# Substitutions in a minibinder against PHIKZ274

The target is PHIKZ274.

Target sequence: MREFRTGQYCITKIDIPHPKPNALTGPTYLTAGQQCQIIVYDPSKTPSTGIRKEGENFAMVYVEESALIADPSKPVPTL

Starting binder sequence: MLNLSKKERAELERKSLLVQFTVIKLFHDLGISEERAGRIFNSIMRIVRRNAKRKSVDEFIRIFERMVQ

Modelled complex:
């Protein structure tokens, strides 16, 4: 399993549910195959990885790192 | 300075990103709604921009505000 870093772009392997779904957002935050960005990574927590959908300012959803793969089209940032 | 070097701009962008991620995590951990987080953030950045005394700080604020529309 590849170790992730804050700021790294990833692609979802599975559908990621909204933590608080409603009629406007629907049940799914990201569909499988969508790009996201890692905001926080704490391997001592379950789920370990906070991600945001591209273009969102203050959103973050926690997922297990197994739900993600690195986006090979994007360099890993040095943060 | 009116123009930043490539290295200086990259460093400001890196710092801006780190601050953004810290703020996102903080608001999430405090349970602050995204809408309220946006209003609080904008108020704080307005104050910081008014008090910026150096060009590099002003450019950091400008980069940061662009990333957190």
């Amino acid at each position: 399993m590849r170790e992730f870093r804050t700021g790294q772009y990833c692609i979802t392997k599975i559908d990621i549910p909204h933590p608080k779904p409603n009629a406007l957002t629907g049940p799914t935050y990201l569909t499988a195959g969508q790009q996201c960005q890692i905001i926080v990574y704490d391997p001592s927590k379950t789920p370990s990885t906070g991600i945001r959908k591209e273009g969102e300012n203050f959103a973050m959803v926690y997922v297990e790192e197994s739900a993600l793969i690195a986006d090979p089209s994007k360099p890993v940032p040095t943060l | 300075m009116l123009n930043l070097s490539k290295k200086e701009r990259a460093e400001l962008e890196r710092k801006s990103l780190l601050v953004q991620f810290t703020v996102i995590k903080l608001f999430h951990d405090l349970g602050i709604s995204e809408e309220r987080a946006g209003r609080i953030f904008n108020s704080i950045m307005r104050i910081v921009r008014r008090n910026a005394k150096r060009k590099s700080v002003d450019e950091f604020i400008r980069i940061f505000e662009r990333m957190v529309q």

Every structure and every verdict on binding here comes from computational prediction, not from measurement.

## p.Phe21Tyr and p.Ala37Ile

This variant ranks worse than the starting design. The binder's Phe21, in helix 1, lies against the target's Thr6, Gly7, Gln37, Ile39 and Leu79, while Ala37, in helix 2, touches the target's Phe58. Adding a hydroxyl at one site and bulk at the other leaves no reliable bound model. Either could crowd the interface, and neither is kept.

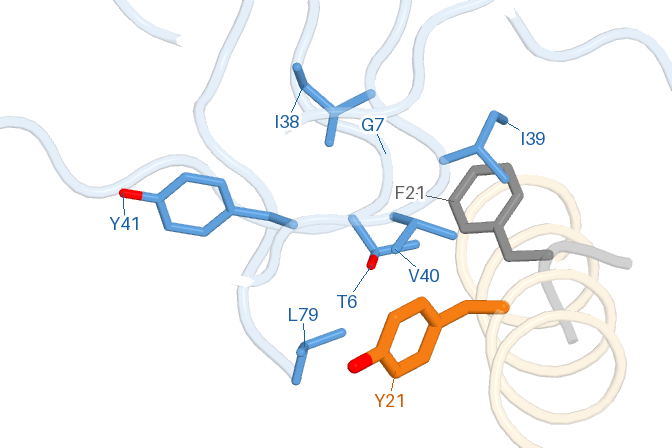
Close-up of p.Phe21Tyr, with the old side chain in gray, the new one in orange and target residues, including Thr6, Gly7, Ile39 and Leu79, in blue. In every panel, a dashed line is a polar contact in that particular model; the text counts only contacts that most of the models share.

## p.Phe41Trp

Here the result is a predicted gain. In binder helix 2, Phe41 rests against the target's Phe58, and tryptophan holds that contact while also reaching the target's Asn57. Its broader ring probably covers more of this loop. The variant becomes the working design.

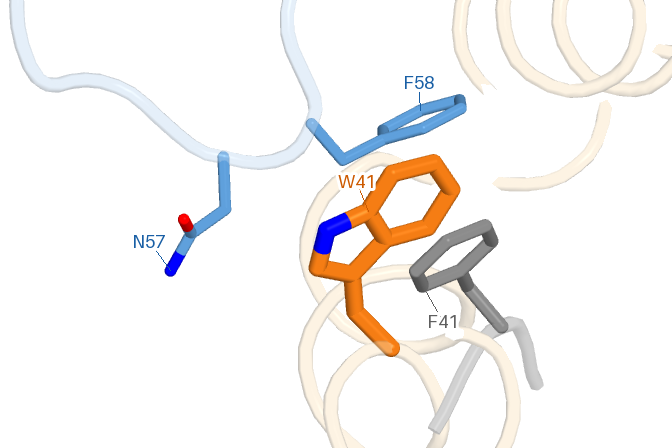
p.Phe41Trp beside target Asn57 and Phe58, with the old binder laid onto the new pose.

## p.Leu18His

Predicted affinity is lower than for the working design. Leu18, in binder helix 1, makes a nonpolar contact with Leu79, the last residue of the target chain. With histidine the complex cannot be modelled with confidence. A polar ring may be a poor partner for that aliphatic side chain, and Leu18 stays.

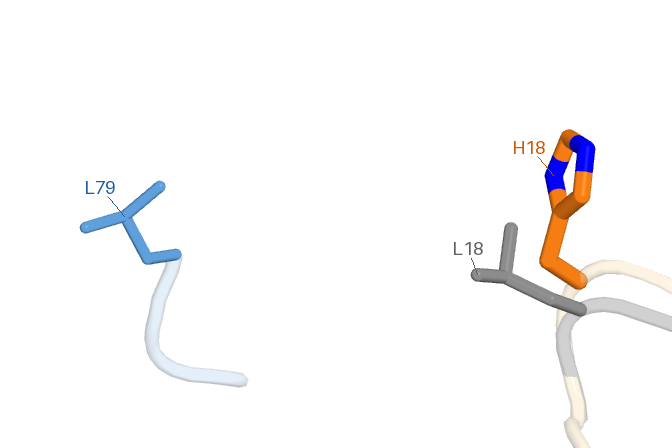
p.Leu18His next to target Leu79.

## p.Leu18Gly and p.Phe21Met

The pair brings a predicted loss, with no dependable placement of the binder. Glycine removes the side chain that meets the target's Leu79 and can loosen a helix. Methionine puts a flexible chain where a rigid ring lay by the target's Thr6 and Ile39. Their effects cannot be separated, and both are dropped.

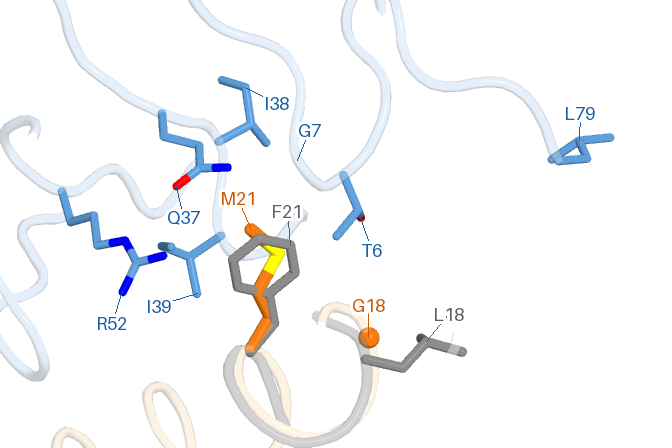
p.Leu18Gly and p.Phe21Met, with target residues including Thr6, Gln37, Ile39 and Leu79.

## p.Leu17Trp and p.Phe21Leu

This variant ranks far worse and is discarded. Binder residues Leu17 and Phe21 sit one helical turn apart, and both touch the target's Leu79. Enlarging the first while shrinking the second yields no trustworthy complex, so bulk apparently cannot simply be shifted between them in this way.

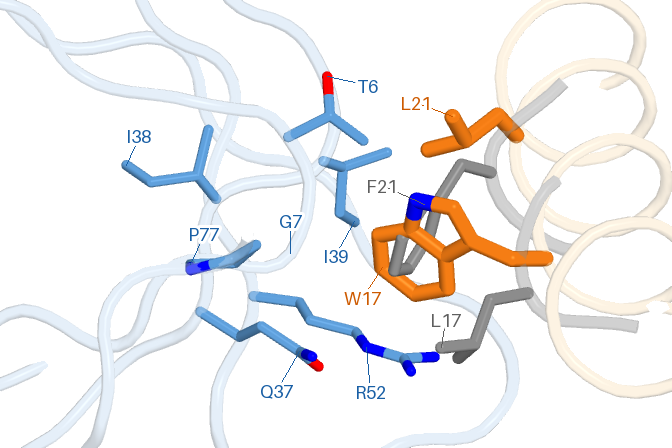
p.Leu17Trp and p.Phe21Leu, with target residues including Thr6, Ile39, Arg52 and Pro77.

## p.Gly31Glu and p.Lys53Arg

Together these give a large predicted gain, and both enter the working design. Binder position 31 lies in a loop and position 53 in helix 2. Neither touches the target consistently before or after, so the contacts do not explain the result. An effect on the binder's own shape or charge is possible, but neither substitution can be credited alone.

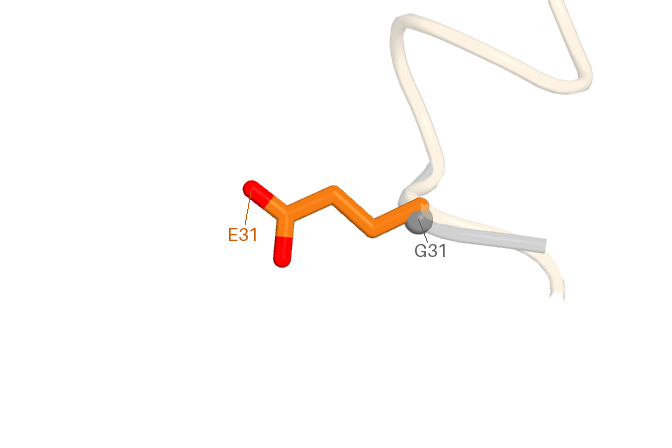
p.Gly31Glu, with no target residue close enough to be drawn.

## p.Leu17Val

Predicted affinity is much lower. In the working design, binder Leu17 lies against the target's Pro77 and Leu79, and with valine the bound arrangement becomes uncertain. Valine is also nonpolar, but it is shorter and branches next to the backbone, which suits helices less well. Leucine's reach and shape probably both matter, and it is retained.

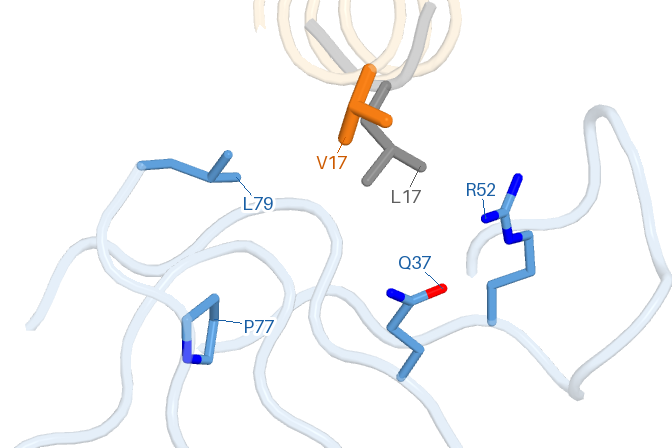
p.Leu17Val with target Gln37, Arg52, Pro77 and Leu79.

## p.Glu34Gln and p.Gly38Ile

These substitutions in binder helix 2 are predicted to be severely damaging. Glu34 lies against the target's Phe58, which Gly38 only grazes. In the variant, Ile38 meets that ring and Gln34 has no lasting target contact. The isoleucine may intrude on space the ring needs, or the lost charge may matter. The added nonpolar contact does not rescue the pair, and neither substitution is kept.

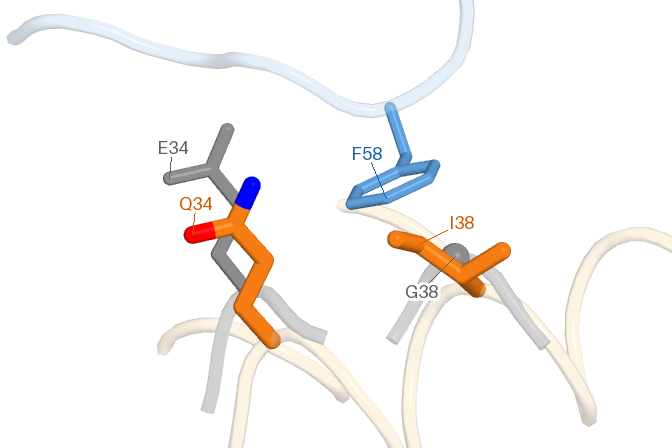
p.Glu34Gln and p.Gly38Ile around target Phe58.

## p.Phe21Leu

On its own, this substitution is predicted to be tolerated, ranking about level with the working design. Leucine keeps the target's Thr6, Ile39 and Leu79 but gives up Gly7 and Gln37. Elsewhere, binder Gln20 picks up the target's Glu56, and binder Leu18 loses Leu79.

A sizeable nonpolar side chain therefore seems sufficient here. That points to Trp17 as the likelier problem in the earlier pairing, although the background has since changed. Phe21 stays.

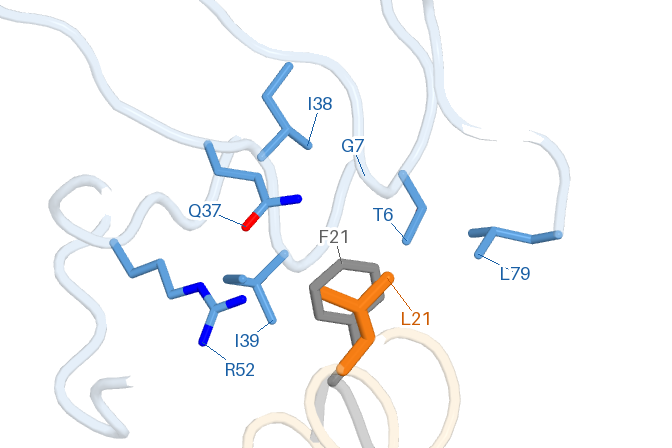
p.Phe21Leu among target residues including Thr6, Gly7, Gln37, Ile39 and Leu79.

## p.Arg14Gln

The outcome is a large predicted loss. Arg14, in binder helix 1, extends along the target's Thr78 and Leu79, whereas glutamine reaches only Leu79. The binder's Leu18 also loses its contact with Leu79. Arginine's length probably helps cover the end of the target chain. Its charge may contribute, though no salt bridge is modelled. Arg14 remains.

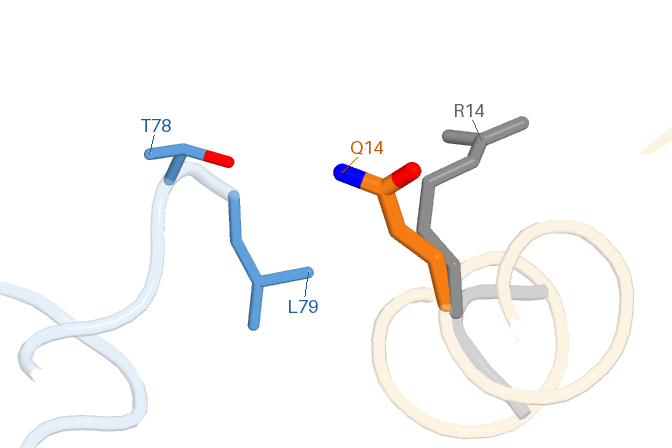
p.Arg14Gln beside target Thr78 and Leu79.

## p.Leu17Ile and p.Phe21Thr

This combination ranks far worse and is set aside. Binder Ile17 keeps the target's Leu79 but loses Pro77. The small, polar Thr21 holds Thr6 and Ile39 on the target while losing Gly7, Gln37 and Leu79. A new hydrogen bond from binder Trp41 to target Asn57 does not compensate. Thinner packing around Leu79 is a plausible cause, but either substitution could dominate.

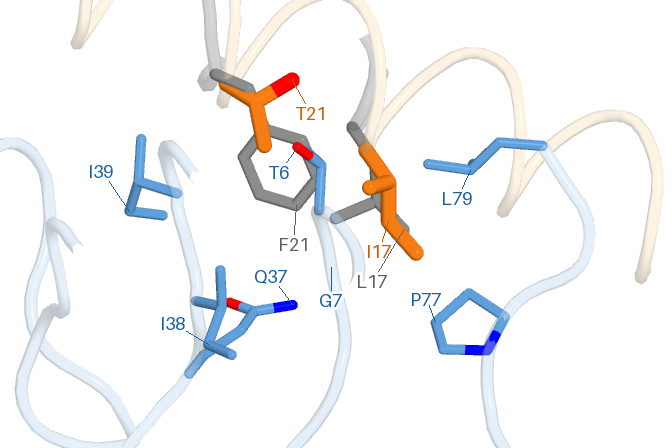
p.Leu17Ile and p.Phe21Thr, with target residues including Thr6, Ile39, Pro77 and Leu79.

## p.Leu18Phe

Predicted affinity falls sharply. Replacing the binder leucine that touches the target's Leu79 leaves no convincing bound model. Phenylalanine is hydrophobic too, so polarity alone cannot account for the losses at this position. With histidine also disfavored, the site seems to suit a branched aliphatic chain better than a flat ring. Leu18 is kept.

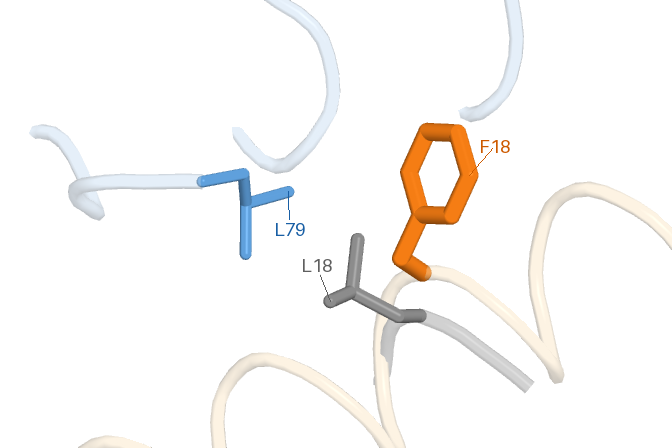
p.Leu18Phe next to target Leu79.

## p.His28Leu

The variant ranks far below the working design. His28, toward the end of binder helix 1, sits against the target's Met60 and Tyr62. With leucine, the binder's position is no longer well defined. This site may need histidine's flat ring or its ability to form hydrogen bonds, and leucine offers neither. His28 stays.

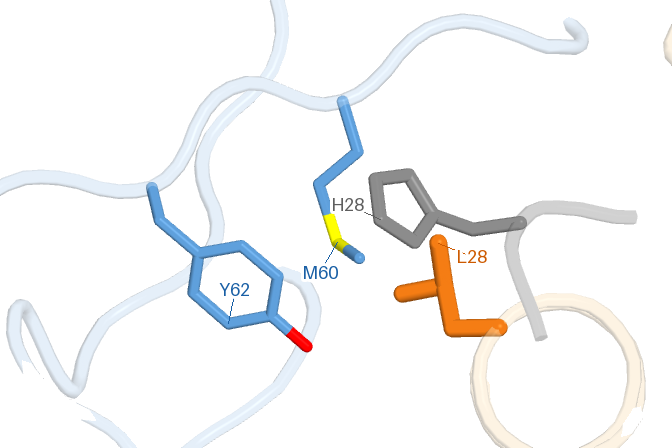
p.His28Leu with target Met60 and Tyr62.

## p.Ile24Val and p.Ala37Val

Predicted affinity is essentially unchanged. Ile24, in binder helix 1, touches the target's Ile39, Arg52, Phe58 and Met60, and the shorter valine keeps only Ile39 and Met60. Binder Val37 meets Phe58 as alanine did, while binder Glu34 loses that ring.

The binder's Lys25 also gains packing and a salt bridge with the target's Asp42, but binder Asp29 comes close to the same negative charge. These shifts may cancel out. The working design keeps Ile24 and Ala37.

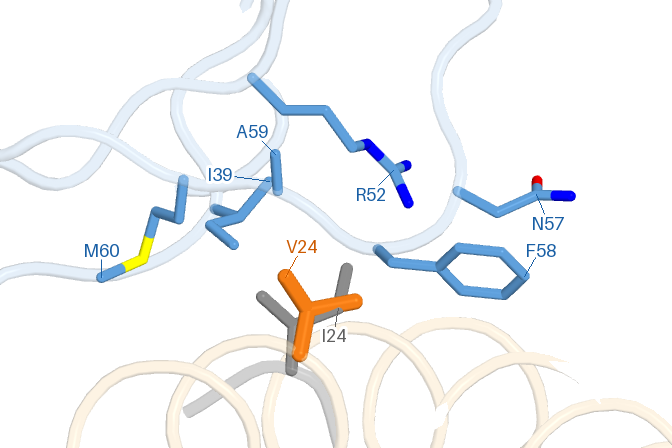
p.Ile24Val among target residues including Ile39, Arg52, Phe58 and Met60.

## p.Leu17Ala and p.Phe21Val

Shrinking both side chains causes a large predicted loss, and the variant is dropped. Binder Leu17 and Phe21 normally cover a stretch of the target that includes Pro77, Leu79, Thr6 and Ile39. Alanine and valine give no credible complex, probably because together they leave too little nonpolar surface to fill it.

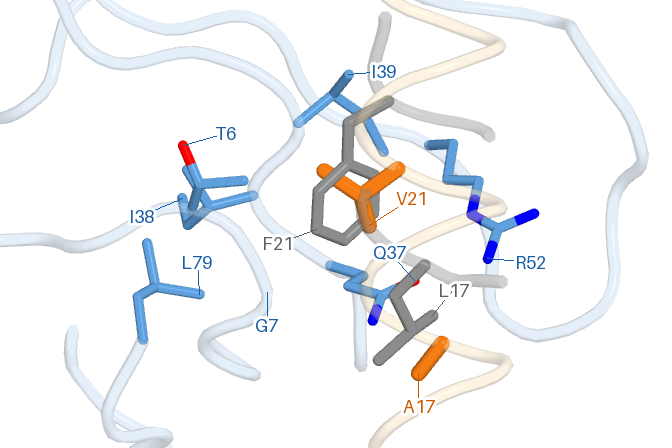
p.Leu17Ala and p.Phe21Val, with target residues including Thr6, Gln37, Ile39 and Leu79.

## p.Gln20Glu

This substitution is predicted to be advantageous and joins the working design. Gln20, in binder helix 1, hydrogen-bonds to the target's Arg52. Glutamate has nearly the same shape but is negatively charged, turning that link into a salt bridge.

Binder Lys25 also packs and forms a salt bridge with the target's Asp42, and binder Asp29 pairs with the target's Lys45, while binder Ile24 loses Arg52. Better charge matching along the helix is the likely source of the gain.

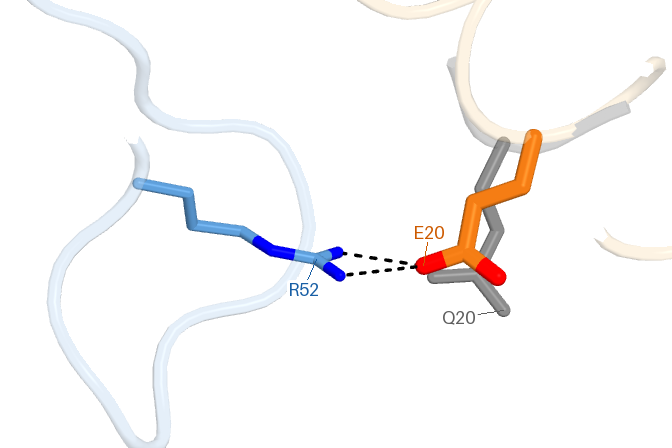
p.Gln20Glu beside target Arg52.

## p.Lys25Arg

Although the positive charge is preserved, the variant ranks worse. Lys25, in binder helix 1, lies along the target's Val40 and Asp42 and forms a salt bridge with the latter. Arginine keeps only Val40, and the bridge from binder Asp29 to target Lys45 also disappears. The bulkier tip of arginine seems to fit this cluster of charges poorly, so Lys25 remains.

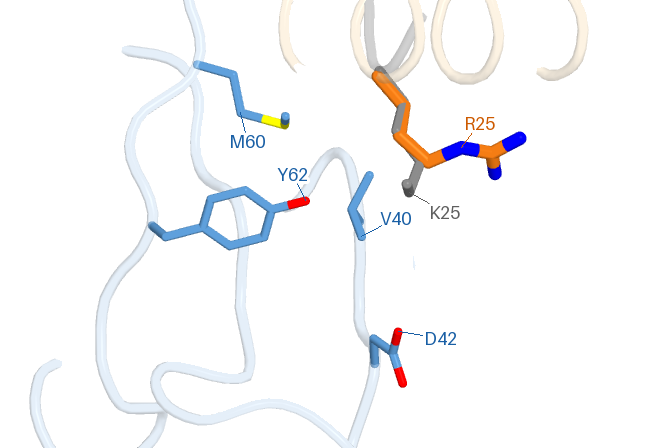
p.Lys25Arg with target Val40, Asp42, Met60 and Tyr62.

## p.Ile24Thr

Predicted affinity is lower, and Ile24 is retained. Threonine in the binder still touches the target's Ile39 and Phe58 and adds a hydrogen bond to the backbone of Asn57, but it loses Met60. Binder Glu20 gains packing against target Arg52, and binder Asp29 a hydrogen bond to target Tyr62.

These additions do not make up the difference. The similarly sized valine keeps Met60 in its tolerated pairing, which suggests that nonpolar contact matters more here than a new polar link.

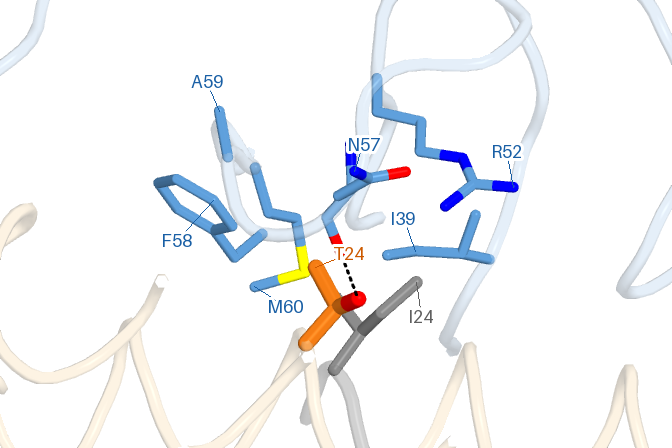
p.Ile24Thr among target residues including Ile39, Asn57, Phe58 and Met60.

## p.Leu17Val and p.Lys25Asn

This variant ranks far worse, has no reliable bound model and is not adopted. Valine shortens the binder side chain facing the target's Leu79, and neutral asparagine cannot form lysine's salt bridge with the target's Asp42. Since p.Leu17Val alone already gives a large predicted loss, the cost of p.Lys25Asn remains unknown.

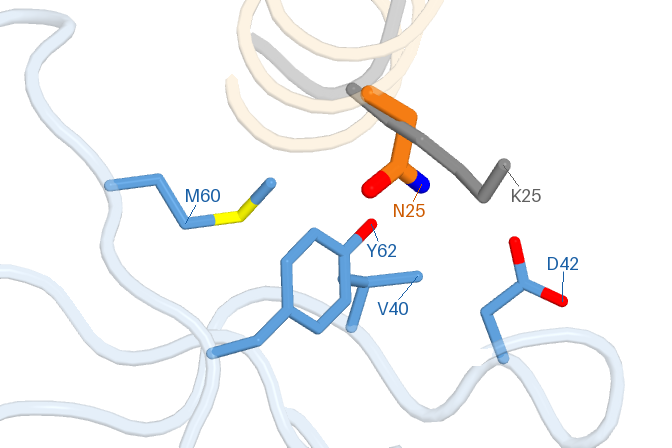
p.Lys25Asn near target Val40, Asp42, Met60 and Tyr62, with the variant laid onto the earlier design's pose.

## The resulting design

The best design carries p.Gln20Glu, p.Gly31Glu, p.Phe41Trp and p.Lys53Arg. It ranks far better than the starting design, and its interface is predicted with confidence.

Final binder sequence: MLNLSKKERAELERKSLLVEFTVIKLFHDLEISEERAGRIWNSIMRIVRRNARRKSVDEFIRIFERMVQ

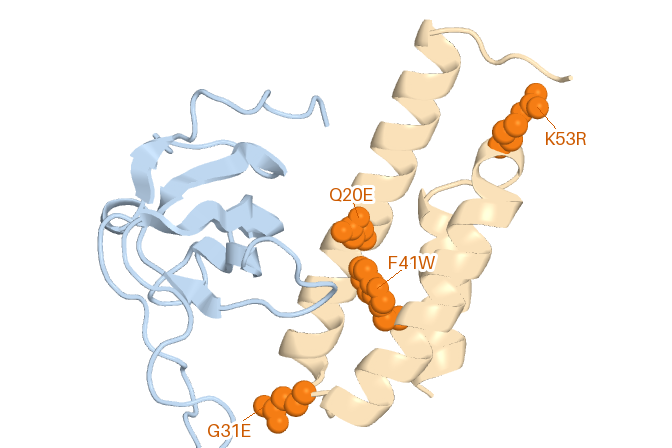
The whole final complex, with the target in pale blue, the binder in pale orange and the side chains that differ from the start as orange spheres.

## What the predictions favor against PHIKZ274

Binder helix 1 carries most of the modelled interface. Around the target's Leu79, the predictions favor a long arginine at binder position 14 and leucines at 17 and 18, although Leu18 is not a steady contact in the final model. Position 21 suits a substantial nonpolar side chain, phenylalanine or leucine, against the target's Thr6 and Ile39. Position 24 suits an aliphatic one that reaches the target's Ile39 and Met60. Histidine is preferred to leucine at 28, where it finally both touches Met60 and hydrogen-bonds to its backbone.

Matched charges are favored alongside this packing: binder Glu20 with target Arg52, and binder Lys25 with target Asp42. Binder Asp29 pairs with target Lys45, though it also sits near the like-charged Asp42.

The target's Phe58 is surrounded by the binder's Ile24, Phe27, Glu34, Ala37 and Trp41, and tryptophan's broad ring ranks above phenylalanine at 41. Binder Glu31 and Arg53 are worth keeping together, even though contacts do not explain their predicted benefit.

The predictions argue against shortening binder residues 14 or 17, placing a ring at 18, using threonine at 24 or arginine at 25, and combining Gln34 with Ile38. Around this target, neither a chemically similar replacement nor an extra contact guarantees a better ranking.